User: An aspartate on a helix stands out in this target, a DUF6968 domain-containing protein, because an antibody Fv hydrogen-bonds to it through both backbone and side chains. Here is the pair.

Target: MKRDEYVSIRKLSGVRGSGEAVDITVAVGIPYRDEKMDSWACPVKAEGLFKKLADQHGIDSWQAFRLCQKLVVSLLHDFLDKGGKLYIFGEDKEMTYEEIEEFF

Starting Fv: VH: QVQLVQSGAEVKKPGSSVKVSCKASGGTFKSYIYSWVRQAPGQGLEWMGGIFPILGTANYAQKFQGRVTITADESTSTAYMELSSLRSEDTAVYYCARLTFPEGENYAFDVWGQGTMVTVSS VL: QSVLTQPPSVSGAPGQRVTISCTGGNSDDDDDDDMHWYQQLPGAAPKLLIYGGNERPSGVPDRFSGSQSGTSASLAITGLQADDEADYYCQSADDPLQRDFFGGGTQLTVL

Predicted complex (target, then binder):
């Protein structure tokens, strides 16, 4: 049972290694009980980078939510590993790997 | 620039276990998914499972659930696949592959290891 | 779950165009998954050939092209060459943390 409502949303400006600008919105939704998987599931999105991301599953709602946060960090690190640069939306201070881990 | 280097070929007896390593170089190891795909002689590719090290949780194909364990060691940038209760039907080449996230697209297996031949015979 | 179906073999003469189909998908709704294609030359590991339905990695000639509509995908090879003789696999990846399905593979023979 997936929800369209997100509870934690952040926007970024990105520049790919190619120089192409991209607007990125990352969001984590409300954890819910997934009876079919016998687990807790949490929606996540990364618009600008992915069309669709699968819900993350955990033993409880806390873990499912944290796993979504970790997935976001990993996708943003991959953006940097590919030569990209990331900025808080509307700012021109480049974010580091460590700042991404702390902020997201 | 990213490379995956696997451990060498193994000959195993039925009922034993095998553990194949896959050492990654390049990129931020924990931020990528490492999957294991096997290919029996004359057969197609068969996905066994994968691990996302930053999440610490592995996923397995239903066929292998209970026999396969996939782990990762961030300190050595190495993924492992262990297959237990080996049978002759497990004779195959075992590949590790890294998912990448191409711009604007879903993930694909962009980087493959060289493969590890595992032969199960008495 | 869904099974990706490919023809077991296709053939063509040098210089011709061949297509390899891949049908099915890993979806319980009408959601479209991106299809990927891999080339496996004899004795080698698979190599990513087409991703996202129609994109080519660097180093893949433009005579290889992909198309996708829904859960159906097609790989086209034009100007067929002898060293295109290989096995070709499609793959549907529904999410990065779960099931990745390969088609059964298509053996391409160049006559």
């Amino acid at each position: 049972m997936k929800r369209d409502e997100y509870v934690s949303i952040r926007k970024l400006s990105g520049v790919r290694g190619s120089g192409e600008a991209v607007d990125i919105t990352v969001a984590v939704g409300i954890p819910y009980r997934d009876e079919k998987m016998d687990s807790w599931a949490c929606p996540v999105k990364a618009e600008g980078l992915f069309k669709k991301l699968a819900d993350q599953h955990g033993i409880d709602s806390w873990q499912a939510f944290r796993l979504c946060q970790k997935l976001v960090v990993s996708l943003l690190h991959d953006f940097l590993d590919k030569g990209g640069k990331l900025y808080i939306f509307g700012e021109d201070k480049e974010m580091t790997y460590e700042e991404i881990e702390e902020f997201f | 620039q990213v490379q995956l280097v696997q451990s060498g070929a193994e000959v195993k007896k039925p009922g034993s276990s095998v553990k194949v390593s896959c050492k990654a170089s390049g990129g931020t190891f924990k931020s990528y998914i490492y999957s294991w795909v096997r290919q029996a002689p004359g057969q197609g590719l068969e996905w066994m499972g994968g691990i996302f090290p930053i999440l610490g949780t592995a996923n397995y194909a239903q066929k292998f659930q209970g026999r396969v364990t996939i782990t990762a060691d961030e300190s050595t940038s190495t993924a492992y696949m262990e297959l237990s209760s080996l049978r002759s039907e497990d004779t195959a080449v075992y590949y590790c592959a890294r998912l990448t996230f191409p711009e604007g697209e879903n993930y694909a297996f962009d980087v493959w290891g060289q493969g590890t031949m595992v032969t199960v015979s008495s | 779950q869904s099974v990706l179906t490919q023809p077991p073999s296709v053939s063509g003469a040098p210089g011709q165009r061949v297509t390899i189909s891949c049908t099915g998908g890993n979806s319980d709704d009408d959601d479209d998954d991106d299809m990927h294609w891999y080339q496996q030359l004899p004795g080698a590991a698979p190599k990513l050939l087409i991703y996202g339905g129609n994109e080519r990695p660097s180093g893949v000639p433009d005579r290889f092209s992909g198309s996708q509509s829904g859960t159906s995908a097609s790989l086209a090879i034009t100007g067929l060459q002898a060293d295109d003789e290989a096995d070709y696999y499609c793959q549907s990846a529904d999410d990065p943390l779960q099931r990745d399905f390969f088609g059964g593979g298509t053996q391409l023979t160049v006559l």

What holds them together?

Advisor: All complexes here are models, so every binding outcome is a prediction, not a measurement. Numbering is sequential along each chain; antibody residues carry VH or VL, and unprefixed residues are the target's.

That aspartate, Asp81, bonds to VH Thr28 and VH Tyr32 in CDR-H1. Nearby, VH Lys30 pairs with Glu101. In CDR-H2, VH Phe52 and VH Leu55 cover a helical stretch from Leu67 to Ser74, while VH Phe101 in CDR-H3 rests against Phe50, Leu75 and Asp78.

User: What happens with VH Thr28Lys/Gly104Trp/Asn106Glu and VL Asp31Glu?

Advisor: Against the start, this variant is computed to be strongly unfavorable, and no reliable complex emerges. Lysine removes the hydroxyl that VH Thr28 offers Asp81, and tryptophan may crowd Leu49, which VH Gly104 only grazes. Neither can be blamed individually.

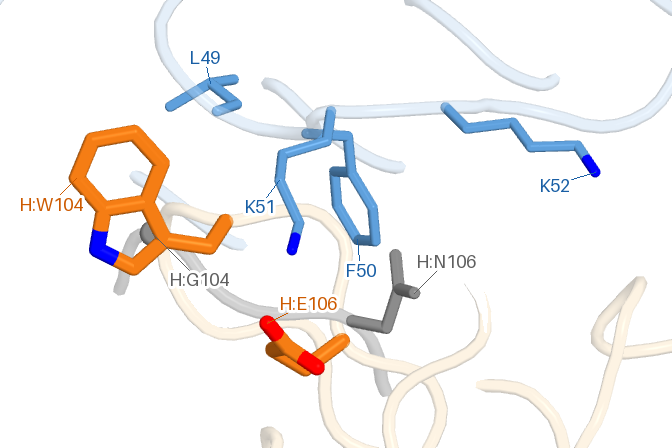
VH Gly104Trp/Asn106Glu on the earlier pose near Leu49 and Phe50, with old side chains gray, new ones orange and target residues blue. Here and below, any dashes link polar atoms that lie close in one sampled model; the text counts only contacts that most of the models share.

User: And VH Gly27Val/Leu55Tyr/Phe101Asn/Glu103Pro?

Advisor: It is computed to be highly unfavorable, with its placement uncertain. Asparagine gives up the ring of VH Phe101, and tyrosine may be too bulky where VH Leu55 meets Leu67 and Lys70. The starting design stays.

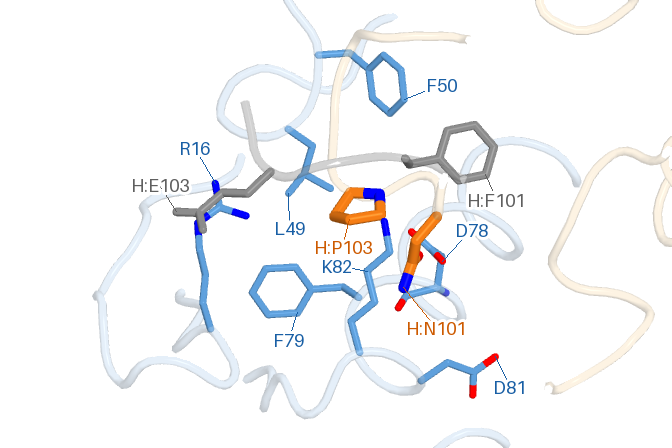
VH Phe101Asn/Glu103Pro on the earlier pose near Phe50, Asp78 and Lys82.

User: What about VH Ile33Pro with VL Pro96Arg?

Advisor: The pair is computed to be favorable and becomes the best design so far. Neither position holds a steady contact before or after. Adding proline to CDR-H1 and removing it from CDR-L3 might change how those loops sit.

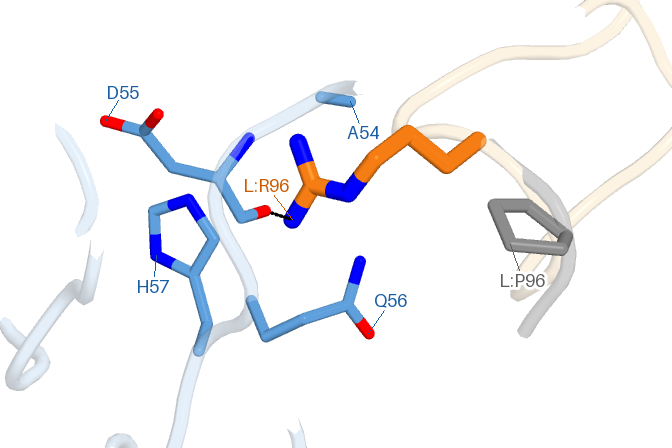
VL Pro96Arg near Ala54 to His57, with the old binder overlaid on the new pose.

User: How does VH Glu105Thr with VL Asp95Glu compare?

Advisor: This variant is computed to be favorable, so both edits are kept. VH Glu105 lies against Lys52 and Leu53, whereas the shorter threonine skims Leu49, Phe50 and Lys51. VL Glu95 reaches Ala54, a contact the aspartate lacks, so its extra methylene may help.

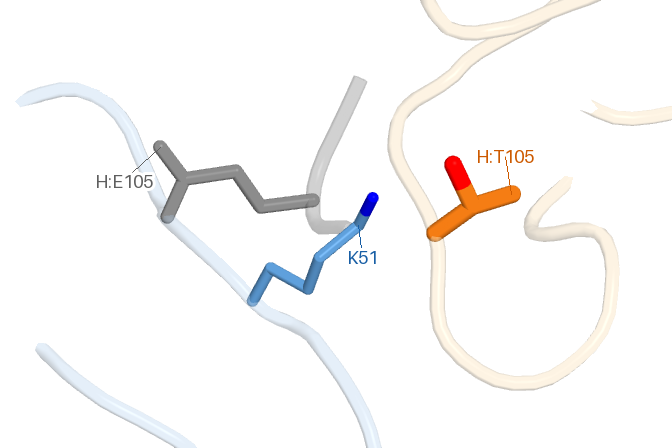
VH Glu105Thr beside Lys51, with the old binder overlaid on the new pose.

User: What do VH Thr57Arg/Tyr107Ile and VL Leu97Arg do?

Advisor: Together they are computed to be unfavorable and are dropped. VH Arg57 gains a hydrogen bond to the His57 backbone, but the light contacts of VH Tyr107 with Leu71 and VL Leu97 with Met37 disappear. Those nonpolar touches may outweigh the new bond.

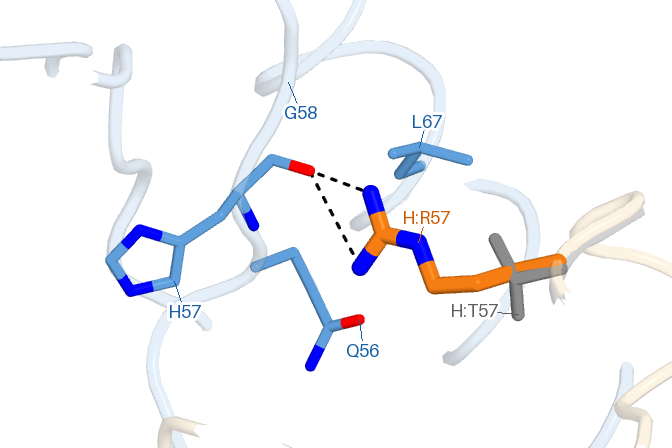
VH Thr57Arg near Gln56, His57 and Leu67.

User: And VH Gly27Asp/Tyr107Glu?

Advisor: The change is computed to be very unfavorable, leaving no dependable pose. VH Gly27 borders Asp81, so an acid there could be repelled. The other new carboxylate replaces a ring beside Leu71, plausibly a poor home for charge.

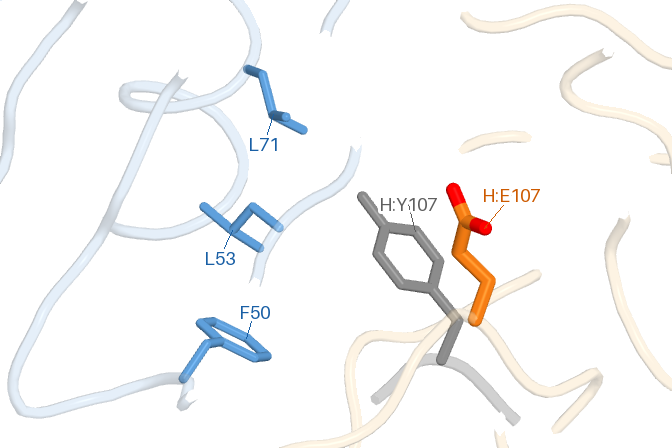
VH Tyr107Glu near Phe50, Leu53 and Leu71.

User: How about VH Phe101Tyr with VL Leu97Arg?

Advisor: This pairing is computed to be strongly unfavorable. The tyrosine keeps Phe50 and Leu75 and adds Leu53, while VH Thr28 gains Tyr97. However, the backbone hydrogen bond from VH position 101 to Lys82 goes, as does the touch on Met37, and either loss could matter.

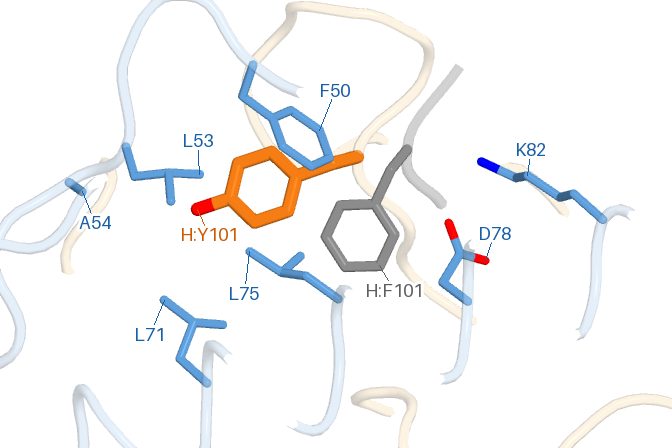
VH Phe101Tyr among Phe50, Leu53, Leu75 and Lys82.

User: What comes of VH Ser31Ala/Leu55Thr/Pro102Phe?

Advisor: The set is computed to be highly unfavorable, and the complex becomes uncertain. Alanine cannot make the side-chain hydrogen bond available to VH Ser31 beside His77, and threonine offers Leu67 and Lys70 less nonpolar surface. Losing the proline near Lys82 may also loosen CDR-H3.

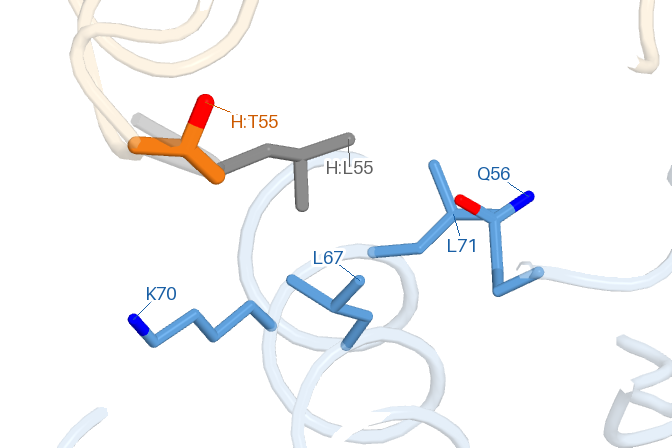
VH Leu55Thr on the earlier pose near Leu67, Lys70 and Leu71.

User: And VH Pro33Ile/Asn106Gly/Tyr107Leu with VL Leu97Tyr?

Advisor: This too is computed to be strongly unfavorable, without a trustworthy pose. The replaced residues at most brush Phe50, Leu71 and Met37, so contacts explain little. Altered loop shape is one possibility.

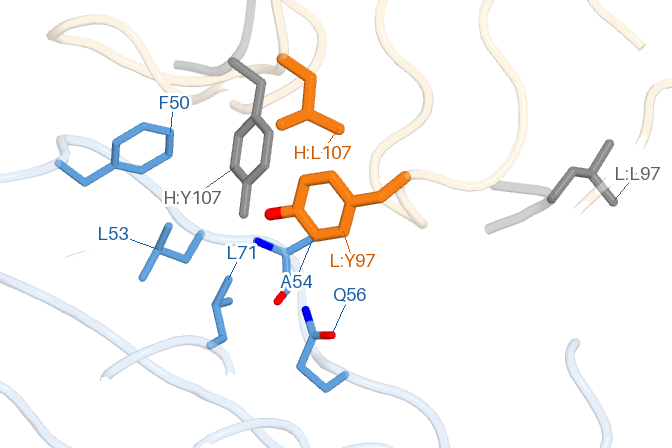
VL Leu97Tyr and VH Tyr107Leu on the earlier pose near Phe50, Ala54 and Leu71.

User: What about VH Phe101Tyr/Asn106Ser?

Advisor: Relative to the best design so far, it is computed to be very unfavorable. The tyrosine retains Phe50, Leu75 and the Lys82 bond, and adds Asp78. Serine loses only a faint touch on Phe50, so the contacts do not account for so large a setback.

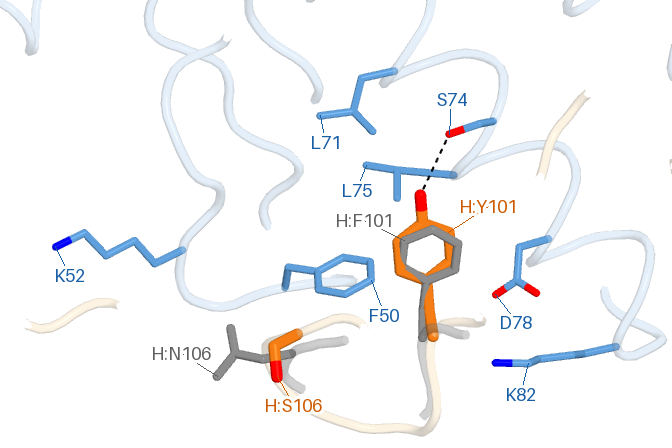
VH Phe101Tyr/Asn106Ser near Phe50, Leu75, Asp78 and Lys82.

User: How does VH Thr28Leu/Ile54Phe/Leu55Tyr/Thr105Tyr fare?

Advisor: It is computed to be highly unfavorable, with no reliable placement. Leucine removes the hydroxyl facing Asp81. Aromatic rings may also overfill the places where VH Ile54 meets Val73, VH Leu55 meets Leu67 and Lys70, and VH Thr105 skims Phe50.

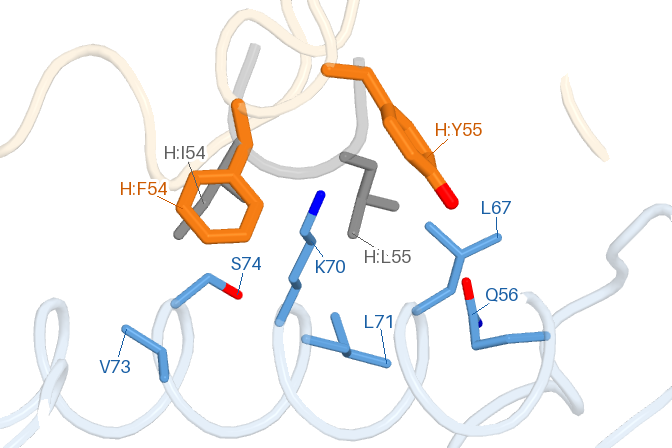
VH Ile54Phe/Leu55Tyr on the earlier pose near Leu67, Lys70 and Val73.

User: And VH Phe101Ile/Glu103Asp?

Advisor: These edits are computed to be strongly unfavorable. Isoleucine only grazes Phe50 and Leu75, the Lys82 bond is lost, and VH Asp103 gains just a slight touch on Phe50. The pose shifts and VH Phe52 leaves Leu71, suggesting that CDR-H3 changes can unsettle CDR-H2.

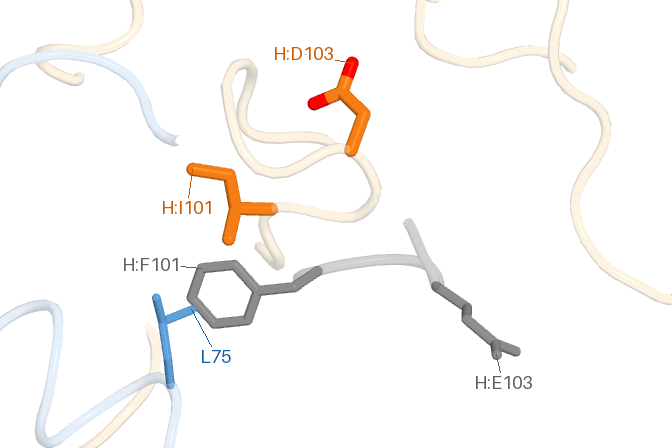
VH Phe101Ile/Glu103Asp near Leu75, with the old binder overlaid on the new pose.

User: What about VH Ala58Ile/Phe101Tyr/Asn106Ser?

Advisor: This variant is computed to be favorable and becomes the best design so far. VH Tyr101 again meets Phe50, Leu75 and Asp78 and bonds to Lys82. Only VH Ala58Ile separates it from the earlier pair, so that edit makes the difference in this background. Neither residue at that position has a steady target contact, so any effect is presumably indirect, perhaps support for CDR-H2.

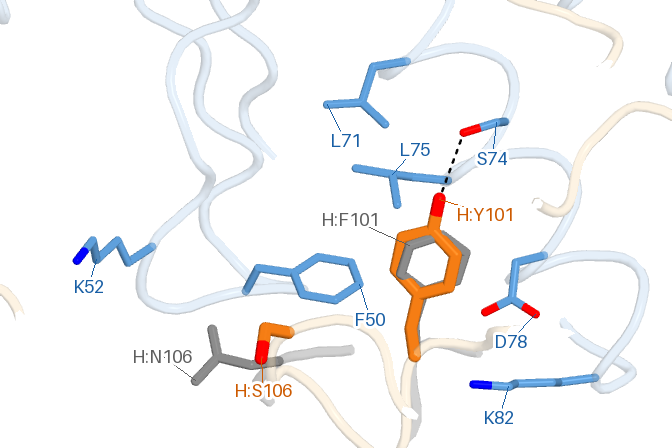
VH Phe101Tyr/Asn106Ser near Phe50, Leu75, Asp78 and Lys82.

User: And VH Pro33Ile/Glu103Gly with VL Glu95Asp/Leu97Tyr?

Advisor: The combination is computed to be very unfavorable, and its pose is unresolved. It reverses two retained edits, shortening the VL residue that reaches Ala54. Glycine also removes an acid lying lightly against Lys82 and may make CDR-H3 too flexible.

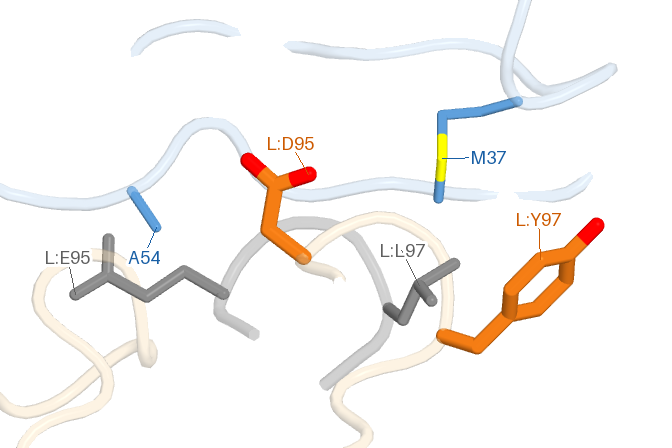
VL Glu95Asp/Leu97Tyr near Met37 and Ala54.

User: What happens with VH Gly27Asn/Ser31Asn/Phe52Met?

Advisor: That variant is computed to be strongly unfavorable, again lacking a dependable complex. Asparagine may not fit where VH Ser31 nestles against Ser74 and bonds to His77, or where VH Gly27 borders Asp81. Methionine also removes the flat ring covering Leu71 and Ser74.

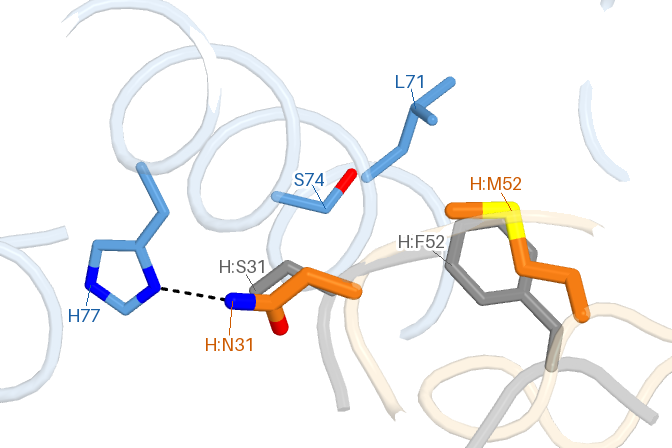
VH Ser31Asn/Phe52Met near Leu71, Ser74 and His77.

User: How about VH Thr28Tyr/Thr57Arg/Tyr101Thr with VL Asp31Trp?

Advisor: The group is computed to be favorable, and all of it is carried forward. VH Tyr28 loses the side-chain bond to Asp81 but keeps the backbone one, and its ring spans His77 and Tyr97. VH Thr101 gives up the ring's packing while retaining the backbone bond to Lys82. VH Arg57 brushes Gln56, and VL Trp31 forfeits a salt bridge with Lys52. The added Tyr97 contact may offset these losses, though no edit is isolated.

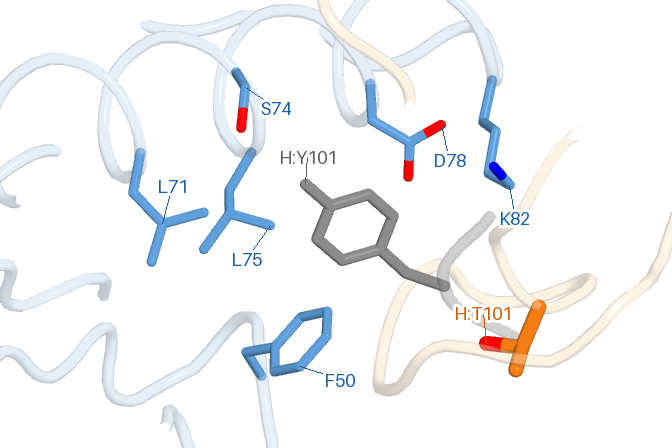
VH Tyr101Thr near Phe50, Leu75, Asp78 and Lys82.

User: And VH Ser31Arg/Tyr32Asn/Glu103Arg/Gly104Lys?

Advisor: This is computed to be highly unfavorable, with no reliable pose. It replaces VH Ser31, bonded to His77, and VH Tyr32, bonded to Asp78 and Asp81. The new CDR-H3 positive charges could also be repelled by Arg16 and Lys82, which VH Glu103 lightly contacts.

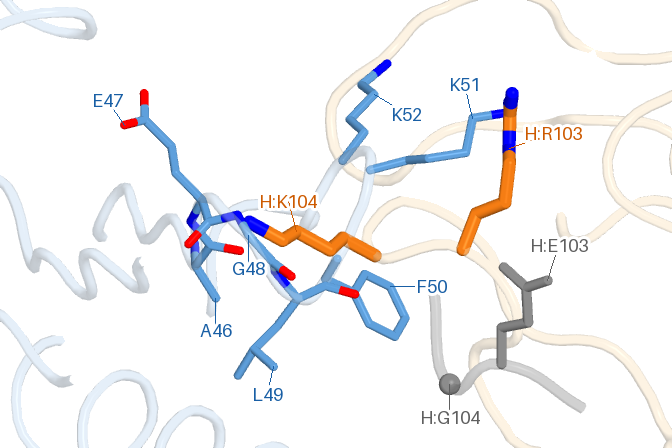
VH Glu103Arg/Gly104Lys on the earlier pose near Leu49, Phe50 and Lys51.

User: Which design comes out best overall?

Advisor: The one combining VH Thr28Tyr/Ile33Pro/Thr57Arg/Ala58Ile/Phe101Thr/Glu105Thr/Asn106Ser with VL Asp31Trp/Asp95Glu/Pro96Arg. It is computed to be far more favorable than the start, with a confidently modeled interface.

Final Fv: VH: QVQLVQSGAEVKKPGSSVKVSCKASGGYFKSYPYSWVRQAPGQGLEWMGGIFPILGRINYAQKFQGRVTITADESTSTAYMELSSLRSEDTAVYYCARLTTPEGTSYAFDVWGQGTMVTVSS VL: QSVLTQPPSVSGAPGQRVTISCTGGNSDDDWDDDMHWYQQLPGAAPKLLIYGGNERPSGVPDRFSGSQSGTSASLAITGLQADDEADYYCQSADERLQRDFFGGGTQLTVL

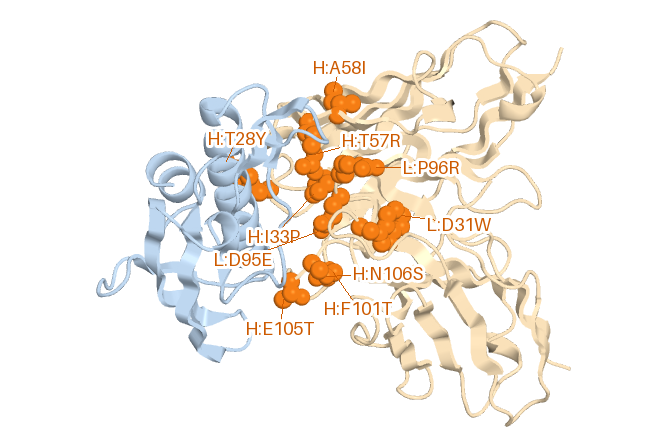
The whole final complex, with the target pale blue, the binder pale orange and side chains that differ from the start as orange spheres.

User: So what does this target want from a binder?

Advisor: The predictions favor a CDR-H1 matched to the polar helix face: a ring at VH 28 against His77 and Tyr97, small VH Ser31 bonding to His77, VH Tyr32 bonding to Asp78 and Asp81, and VH Lys30 pairing with Glu101. The stretch from Leu67 to Ser74 suits nonpolar VH Phe52, VH Ile54 and VH Leu55.

In CDR-H3, VH Thr100 and the backbone of VH 101 bond to Lys82, and a ring at VH 101 is dispensable in the final background. VH Tyr107 covers Phe50, while the VH Thr105 backbone and VL Asp34 engage Lys51. VL Glu95 and VL Arg96 extend the contact to Ala54 and Met37.

The predictions disfavor variants that replace VH Gly27, VH Ser31, VH Leu55 or VH Tyr107, add bulk at VH Gly104, or lose the Lys82 backbone bond. Those changes all come with other edits, so each warning is tentative.